# Nanobody design review: the HicB antitoxin

The starting design was a 119-residue nanobody (VHH) that settled into no reliable position on its target, the antitoxin HicB from Microbacteriaceae. Every structure and binding effect described here was computed, and none was measured.

Target sequence, possibly a single domain of the protein: MIRKLEATAIRDGKWWFIQIPELDTVGQARRISEIDDAAHEVAALWLNVDPSEVEVSVTVLIPDDVKSLWSVANEQESTAREAVKEAARLRREAVRMLADRGITQRDSARLLGLSTQRVNQLTHS

Starting nanobody: QVQLQESGGGLVQAGGSLRLSCAASGIIFRFNIMAWYRQTPGKQRERIAIINQFGATNYVDSVKGRFTISRDDAKNTMYLQMNSLIPEDTAVYYCNLLELRGSGWVDFWGRGTQVTVSS

Co-folded model of the target and the binder:
Amino acid sequence: MIRKLEATAIRDGKWWFIQIPELDTVGQARRISEIDDAAHEVAALWLNVDPSEVEVSVTVLIPDDVKSLWSVANEQESTAREAVKEAARLRREAVRMLADRGITQRDSARLLGLSTQRVNQLTHS
Amino acid sequence: QVQLQESGGGLVQAGGSLRLSCAASGIIFRFNIMAWYRQTPGKQRERIAIINQFGATNYVDSVKGRFTISRDDAKNTMYLQMNSLIPEDTAVYYCNLLELRGSGWVDFWGRGTQVTVSS
């Protein structure tokens, strides 16, 4: 049976500082890409077991202000994507309403400030 | 280069106490782990206690409650307080230091100090 451990890692000066609370021990890595291996190595060392007998899941901590800003950016992008989808739906509806009134695609393009090609795309989308 | 020198070994009667010291020099990296091992003739070296730079420790069952590992970083010295000694504790005791150098550990060893417990 493989023992499963949880760890955290945070930037501390030039190093990533790793904590493994269940073992009451710590590790360190120079590069973020080395964190998982460093945590695994120190856990196996501390327990005095073969590395195949332990797994460590590491959560790398991001500064709260950076995390908040990143989250806001993602929310803004999601909102923009939904707004683009709704605009596309409304444009298709507008073109359809003009067609239902017997207005040609050429005349619809003039009315909406689009190319005839673009009106055709909206009609068939 | 890291160098380790043990001291404090010797002959002691069962039930007695000894304090081993390990003086370290040449430590370059911020994070290190220190440990005590012991070895009897014909057997593999056994880790008996380990301590990290924050004072967390771990012991094998055979010495728990009797041995205490500690470190004094101002003096770069690790200690092993051995109480309630029994003849089975007779061994050569080795100091070990592990330095993280990137993604790997590099270990260093002292020359050892003899502890003999007479009945």

Residues are numbered sequentially along each chain, without an antibody numbering scheme. All substitutions were in the nanobody, and each mutant was built on the current lead, initially the starting design.

## 1. D107->F

The first mutant exchanged an acid for an aromatic ring in CDR3, where D107 had no assignable contacts. If tested, it should come out behind the starting design, which was kept. The nanobody still lacked a dependable pose, so no contact explained the decline.

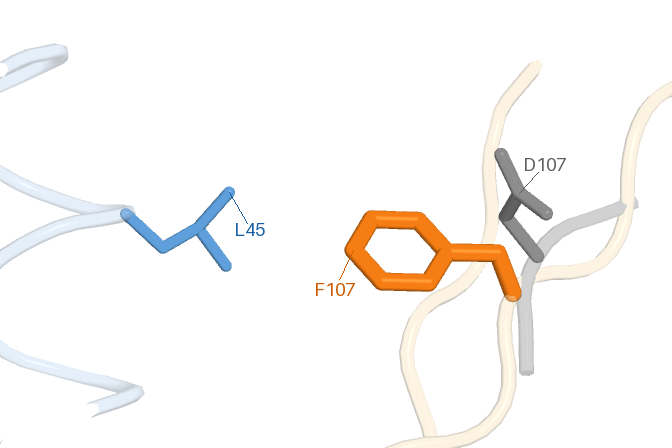
D107->F near target L45, with the old side chain gray, the new one orange and the target blue. Throughout, dashed lines are the polar contacts of just the one model drawn; the description keeps to bonds found in a majority of the models.

## 2. F31->K, I33->F, L100->F

These substitutions changed CDR1 at 31 and 33 and CDR3 at 100, none of which had a known partner. Taken as a set, they appeared to disfavor predicted binding and were dropped. The pose remained uncertain, and the loss could not be assigned to any one of them.

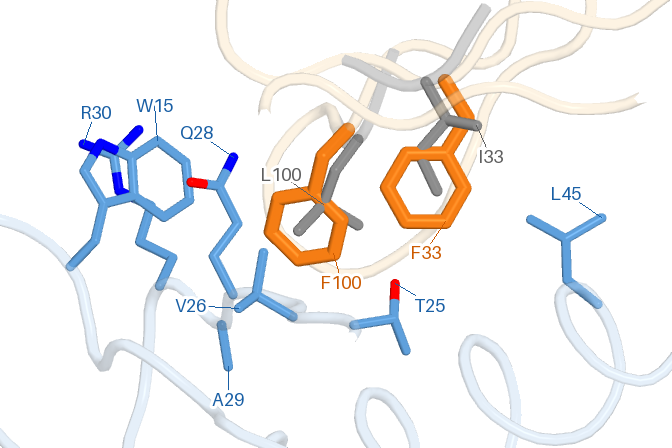
I33->F and L100->F, with target residues including V26, Q28 and L45.

## 3. I33->F

This mutant changed only I33 in CDR1, still without defined contacts. Its complex was predicted to be tighter than that of the starting design, and it became the current lead. A credible pose emerged, with F33 against L45 and W46 on a target helix. The ring probably supplied a hydrophobic anchor, which suggested that mutant 2 had suffered from one or both of its other substitutions.

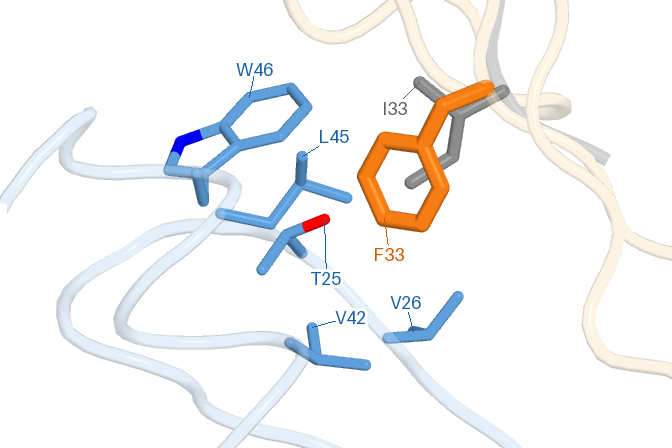
I33->F beside target V42, L45 and W46.

## 4. F31->G, T57->V, S103->Y

F31 in CDR1 had lain along target strand residues V26, G27 and Q28. T57 in CDR2 had grazed target W46, and S103 in CDR3 had met target E34. With these substitutions, affinity was expected to be much lower, and the lead stood. The defined pose disappeared. Stripping away the F31 ring or crowding the helix with tyrosine could each have contributed.

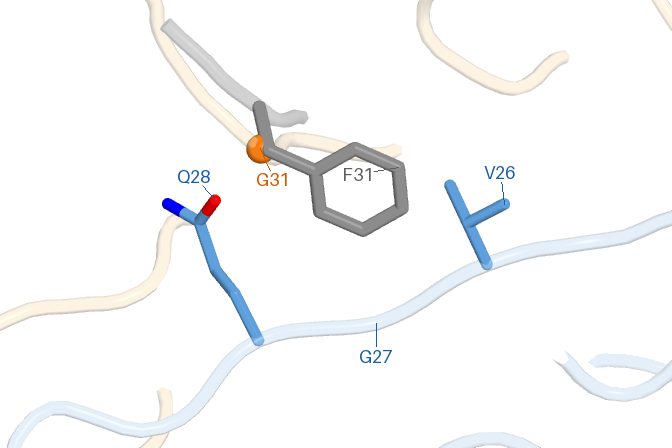
F31->G beside target V26, G27 and Q28.

## 5. F33->L

Leucine replaced the ring resting on target L45 and W46. If tested, this mutant should come out about level with the current lead, so F33 stayed. L33 reached the same residues, implying that aromaticity was not essential. Since isoleucine had done less well, shape probably mattered too: leucine and phenylalanine both branch farther from the backbone.

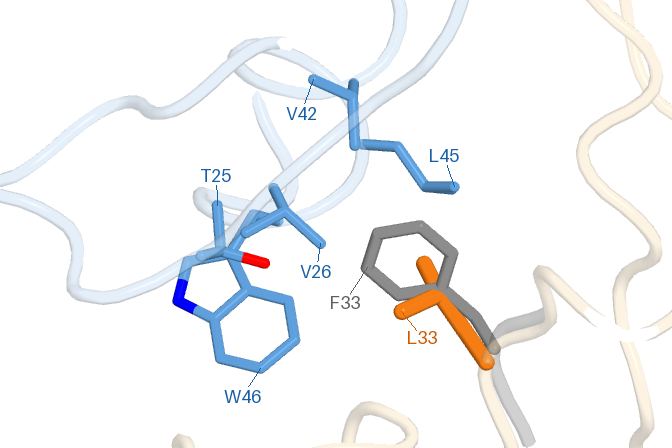
F33->L with target V42, L45 and W46.

## 6. F54->L, N58->R, W105->F

In CDR2, F54 had contacted target F17 and V26, while N58 had touched target W46 and hydrogen-bonded to its backbone. W105 in CDR3 had hydrogen-bonded to target E41 and covered V42 and L45. Together, the substitutions appeared to favor predicted binding, and all entered the lead.

L54 retained V26, and R58 kept the backbone bond while extending to target L47. F105 gave up the hydrogen bond but lay against E41, V42 and L45, and nanobody F33 now reached V42 as well. A closer fit along the helix may have helped, though no substitution was isolated.

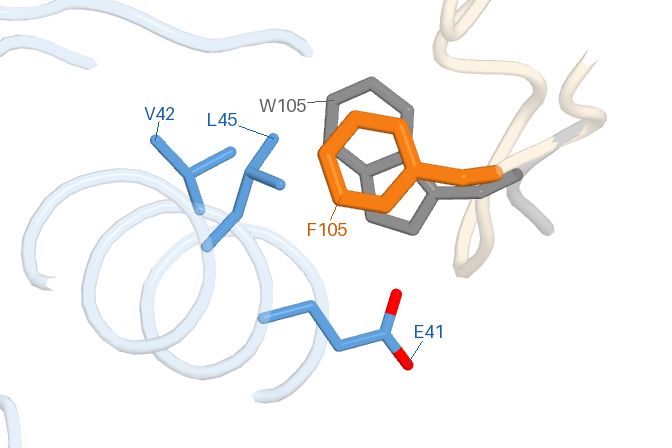
W105->F against target E41, V42 and L45.

## 7. L98->A, S103->A, D107->F

In CDR3, L98 had leaned on target L45 and S103 on target D37, while D107 had no lasting partner. The mutant complex was modelled as tighter than the current lead's and replaced it.

A98 only brushed L45, F107 now lay against that leucine, and A103 stayed on D37. Shrinking position 98 may have made room for the ring. D107->F had been unfavorable alone in mutant 1, so its value seemed to depend on an established pose or on its neighbors.

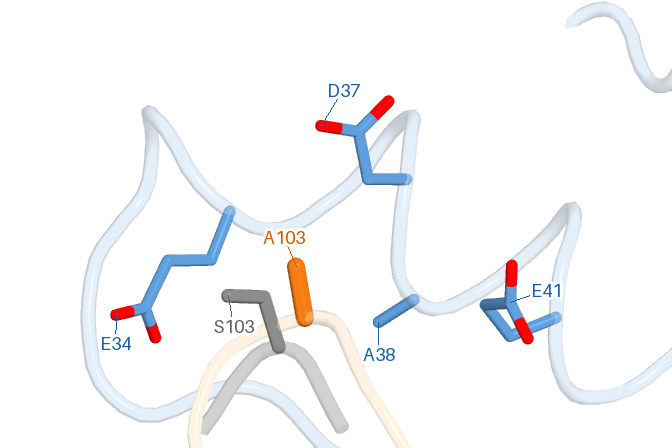
S103->A beside target E34, D37, A38 and E41.

## 8. F33->W, L100->R, G102->H

F33 had covered target V42, L45 and W46. In CDR3, L100 had lightly touched target Q28, A38 and V42, and G102 had skimmed E34 and A38. With the three larger residues in place, predicted affinity was lower, and none was retained.

W33 kept the same partners, R100 met A38 and formed a salt bridge with target E41, and H102 hydrogen-bonded to E34. Nanobody A103, however, left D37. Crowding, or the cost of pulling polar groups out of water, may have outweighed the new bonds.

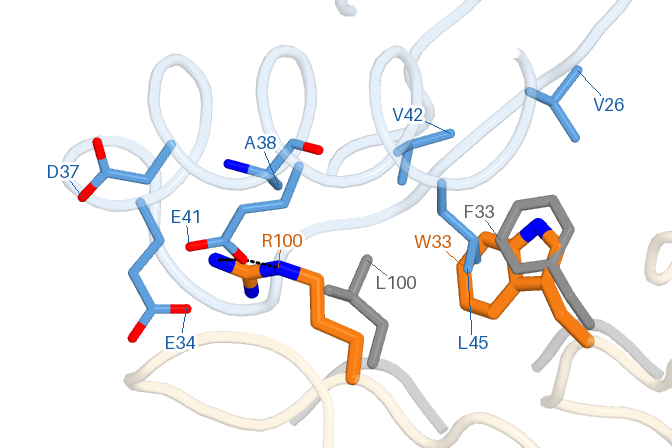
F33->W and L100->R, with target residues including A38, E41, V42 and L45.

## 9. F33->Y, A56->R, F105->L

F33 and F105 had shared target V42 and L45, with F33 also on W46 and F105 on E41. A56 in CDR2 had rested on W46. If tested, this combination should finish roughly even with the current lead, which stayed.

Y33 added hydrogen bonds to target T25 and the V26 backbone, and R56 formed a salt bridge with target D24. L105 lost V42, while nanobody L100 settled onto target A38 and V42. Gains and losses may have cancelled.

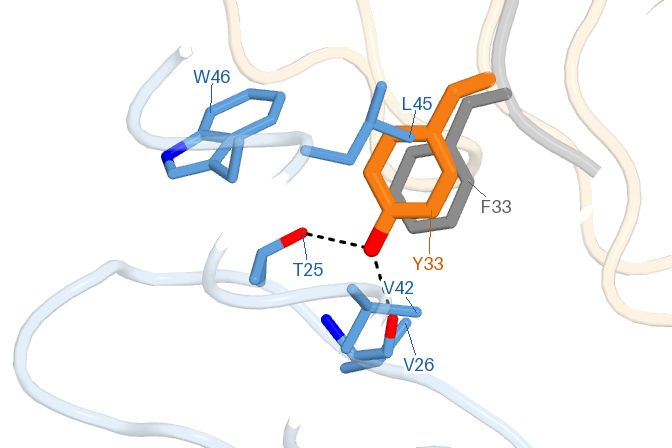
F33->Y with target T25, V26, V42, L45 and W46.

## 10. F33->V, L54->G, R58->K

F33 had spanned target V42, L45 and W46, and L54 had contacted V26. R58 had lain against target W46 and L47, hydrogen-bonding to the backbone of both. As a group, these substitutions appeared to disfavor predicted binding strongly and were discarded.

V33 reached only L45, G54 had no persistent contact, and K58 touched W46 without the backbone bonds. Lost hydrophobic coverage probably contributed, and lysine preserved the charge but apparently not arginine's hydrogen-bonding geometry.

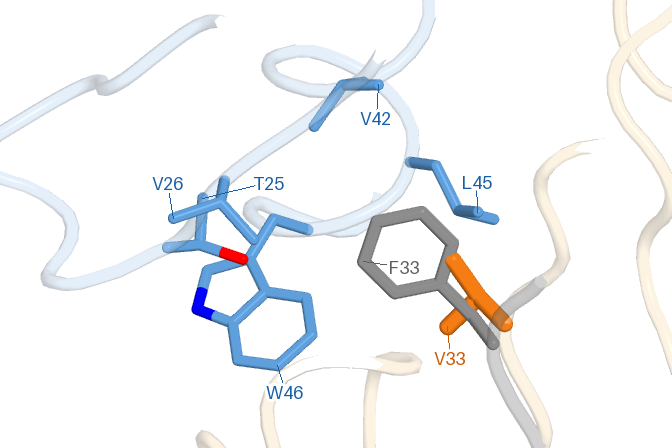
F33->V near target V42, L45 and W46.

## 11. F29->S, A56->T, G104->R

F29 in CDR1 had made no stable target contact, A56 had sat on target W46, and G104 in CDR3 had just reached target E41. The resulting complex was predicted to be tighter, making this mutant the current lead.

T56 kept W46 while touching and hydrogen-bonding to target D24. Neither S29 nor R104 engaged the target steadily. Elsewhere, nanobody N32 gained a hydrogen bond to target Q28, F31 left target V26 and Q28, and I50 left target L45. Threonine's hydroxyl and methyl plausibly suited a spot between an acid and a ring, but indirect effects of the other substitutions remained possible.

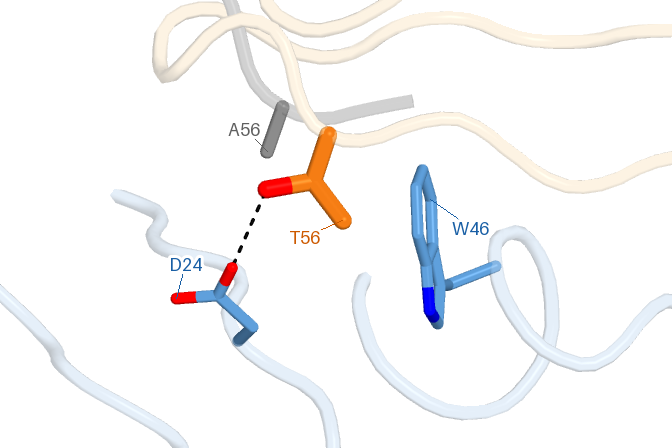
A56->T beside target D24 and W46.

## 12. F33->V, N52->V, L100->H

F33 had covered target V42, L45 and W46, and L100 had contacted Q28 and A38. N52 in CDR2 had touched target W46 and hydrogen-bonded to T25 and the D24 backbone. Once these substitutions were in, computed affinity was far lower, and the lead was unchanged.

No reliable pose survived. Valine offered less reach at 33 and no side-chain hydrogen bonding at 52, so the helix and strand contacts may have weakened together.

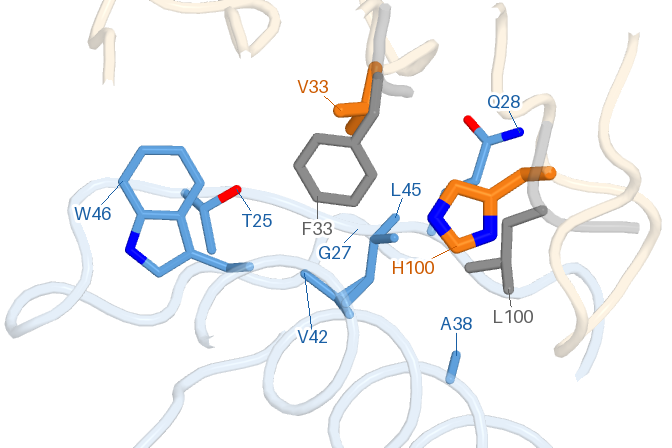
F33->V and L100->H, with target residues including Q28, A38, V42, L45 and W46.

## 13. I51->L, T56->A, F105->L

I51 in CDR2 had been at the fringe of target W46. T56 had touched W46 and bonded to D24, and F105 had covered target E41, V42 and L45. If tested, this mutant should roughly match the current lead, and it was not adopted.

L51 remained peripheral, A56 lost D24, and nanobody R58 lost its bond to the target L47 backbone. L105 left V42 but bonded to E41 through its own backbone. New packing by nanobody I50, L54 and L100 may have compensated, and the T56 hydrogen bond looked dispensable in this setting.

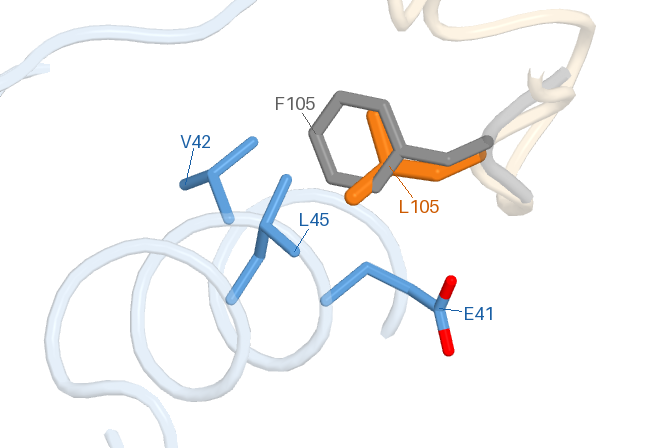
F105->L with target E41, V42 and L45.

## 14. N32->Y

Tyrosine replaced the CDR1 asparagine that had hydrogen-bonded to target Q28. Taken on its own, it appeared to disfavor predicted binding, so N32 stayed. Y32 found no steady partner, although nanobody F31 returned to target V26, G27 and Q28. That packing apparently did not make up for losing a compact amide matched to glutamine.

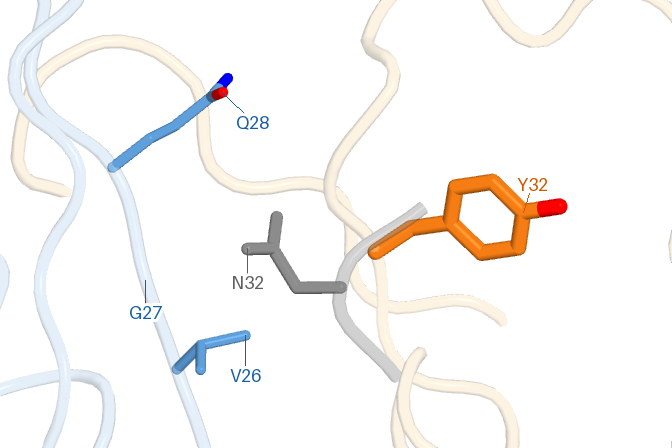
N32->Y near target V26, G27 and Q28.

## 15. F33->Y

This mutant added only a hydroxyl to the ring on target V42, L45 and W46. Its complex was predicted to be less tight than the current lead's, and F33 was kept.

Y33 again bonded to target T25 and the V26 backbone, but it lost V42, and nanobody N32 lost its bond to Q28. Accommodating the hydroxyl may have shifted CDR1 unfavorably. In mutant 9, with different neighbors, tyrosine had kept V42 and the outcome had been neutral.

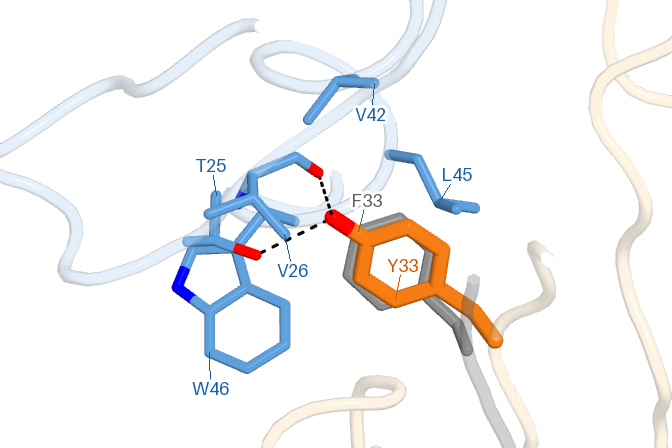
F33->Y among target T25, V26, V42, L45 and W46.

## 16. N32->L, N52->E, L54->M

All three positions had faced the target strand: N32 had bonded to Q28, N52 had bonded to T25 and the D24 backbone, and L54 had rested on D24 and V26. After these substitutions, affinity was expected to be much lower, and they were set aside.

L32 disengaged, E52 retained only packing on target W46, and M54 scarcely reached V26. Nanobody T56 also lost its bond to D24. The likely cost was a dismantled polar network, perhaps worsened by placing glutamate near an aspartate.

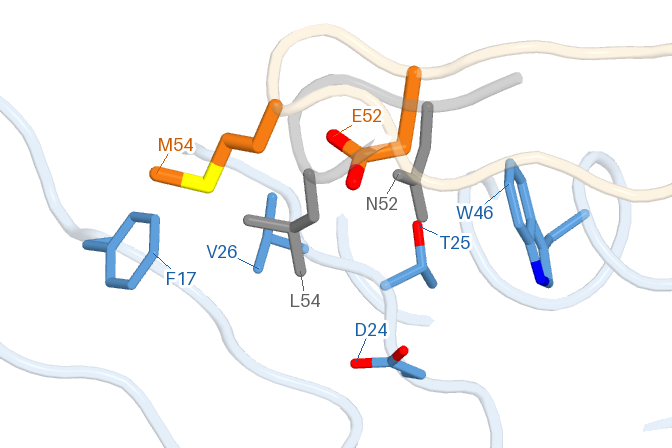
N52->E and L54->M, with target residues including D24, T25, V26 and W46.

## 17. N32->A, T56->L, F105->I

N32 and T56 had hydrogen-bonded to target Q28 and D24 respectively, and F105 had covered target E41, V42 and L45. If tested, this mutant should fall far behind the current lead, which remained in place.

A32 lost Q28, and L56 touched D24 and W46 without a hydrogen bond. I105 left V42 and made a backbone bond to E41. Mutant 13 had tolerated similar contact changes at 56 and 105, so suspicion fell on the loss of N32, though the shapes of L56 and I105 could also have mattered.

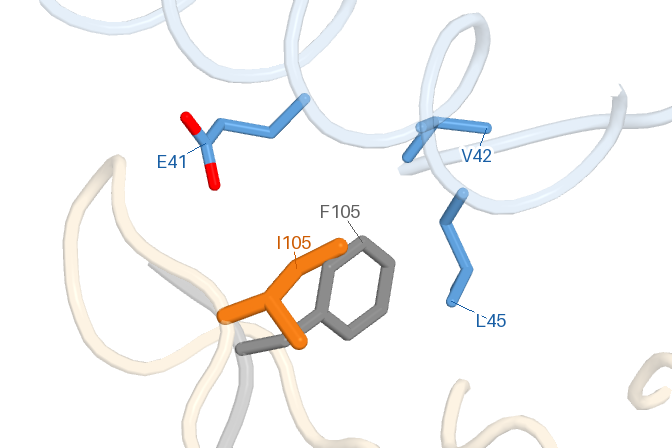
F105->I against target E41, V42 and L45.

## 18. L54->H, T56->H, R58->I

In CDR2, L54 had contacted target D24 and V26, T56 had bonded to D24, and R58 had bonded to the target backbone at W46 and L47. Taken together, the substitutions appeared to disfavor predicted binding heavily and were not carried forward.

H54 kept only V26, H56 bonded to the D24 backbone, and I58 touched W46 without hydrogen bonds. Nanobody N32 and N52 also lost their bonds to Q28 and D24, suggesting that the disruption had spread along the strand.

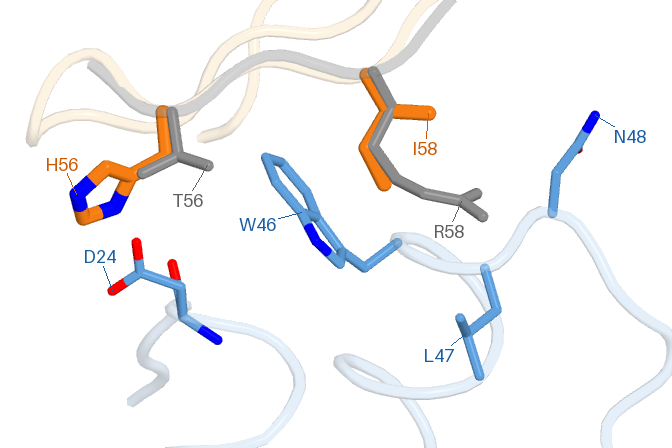
T56->H and R58->I beside target D24, W46, L47 and N48.

## The final design and what the predictions favor

Mutant 11 was the best design overall, with a confidently modelled interface and far better predicted binding than the start. It carried F29->S, I33->F, F54->L, A56->T, N58->R, L98->A, S103->A, G104->R, W105->F and D107->F.

Final nanobody: QVQLQESGGGLVQAGGSLRLSCAASGIISRFNFMAWYRQTPGKQRERIAIINQLGTTRYVDSVKGRFTISRDDAKNTMYLQMNSLIPEDTAVYYCNLAELRGARFVFFWGRGTQVTVSS

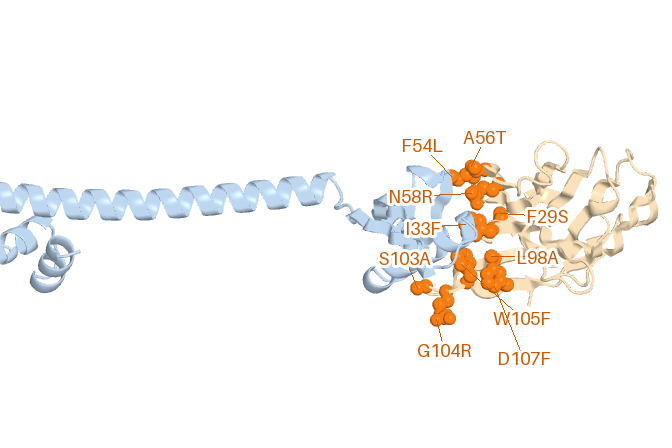
The final complex, with the target pale blue, the nanobody pale orange and side chains differing from the start shown as orange spheres.

The predictions favored hydrophobic cover over target V42, L45 and W46. Phenylalanine at nanobody 33 had the clearest support, with leucine comparable in an earlier lead. F105 and F107 extended that cover, and leucine at 105 was tolerated in combinations. Nanobody I50 lay on target W46, L100 on Q28 and A38, and the small A103 on D37.

Along the target strand, the models favored compact polar residues: N32 for Q28, N52 for D24 and T25, and T56 for D24, though 56 was more permissive. L54 covered target V26. At the end of the helix, nanobody R58 bonded to the backbone of target W46 and L47, and framework R47 to that of L45 and W46.

The predictions argued against tyrosine at 32 or 33. Valine at 33, replacing N52 and replacing R58 all accompanied large predicted losses, though only in combinations. Mutants with new salt bridges brought no net gain, so the models favored preserving the hydrophobic core and its bordering hydrogen bonds over adding charge pairs.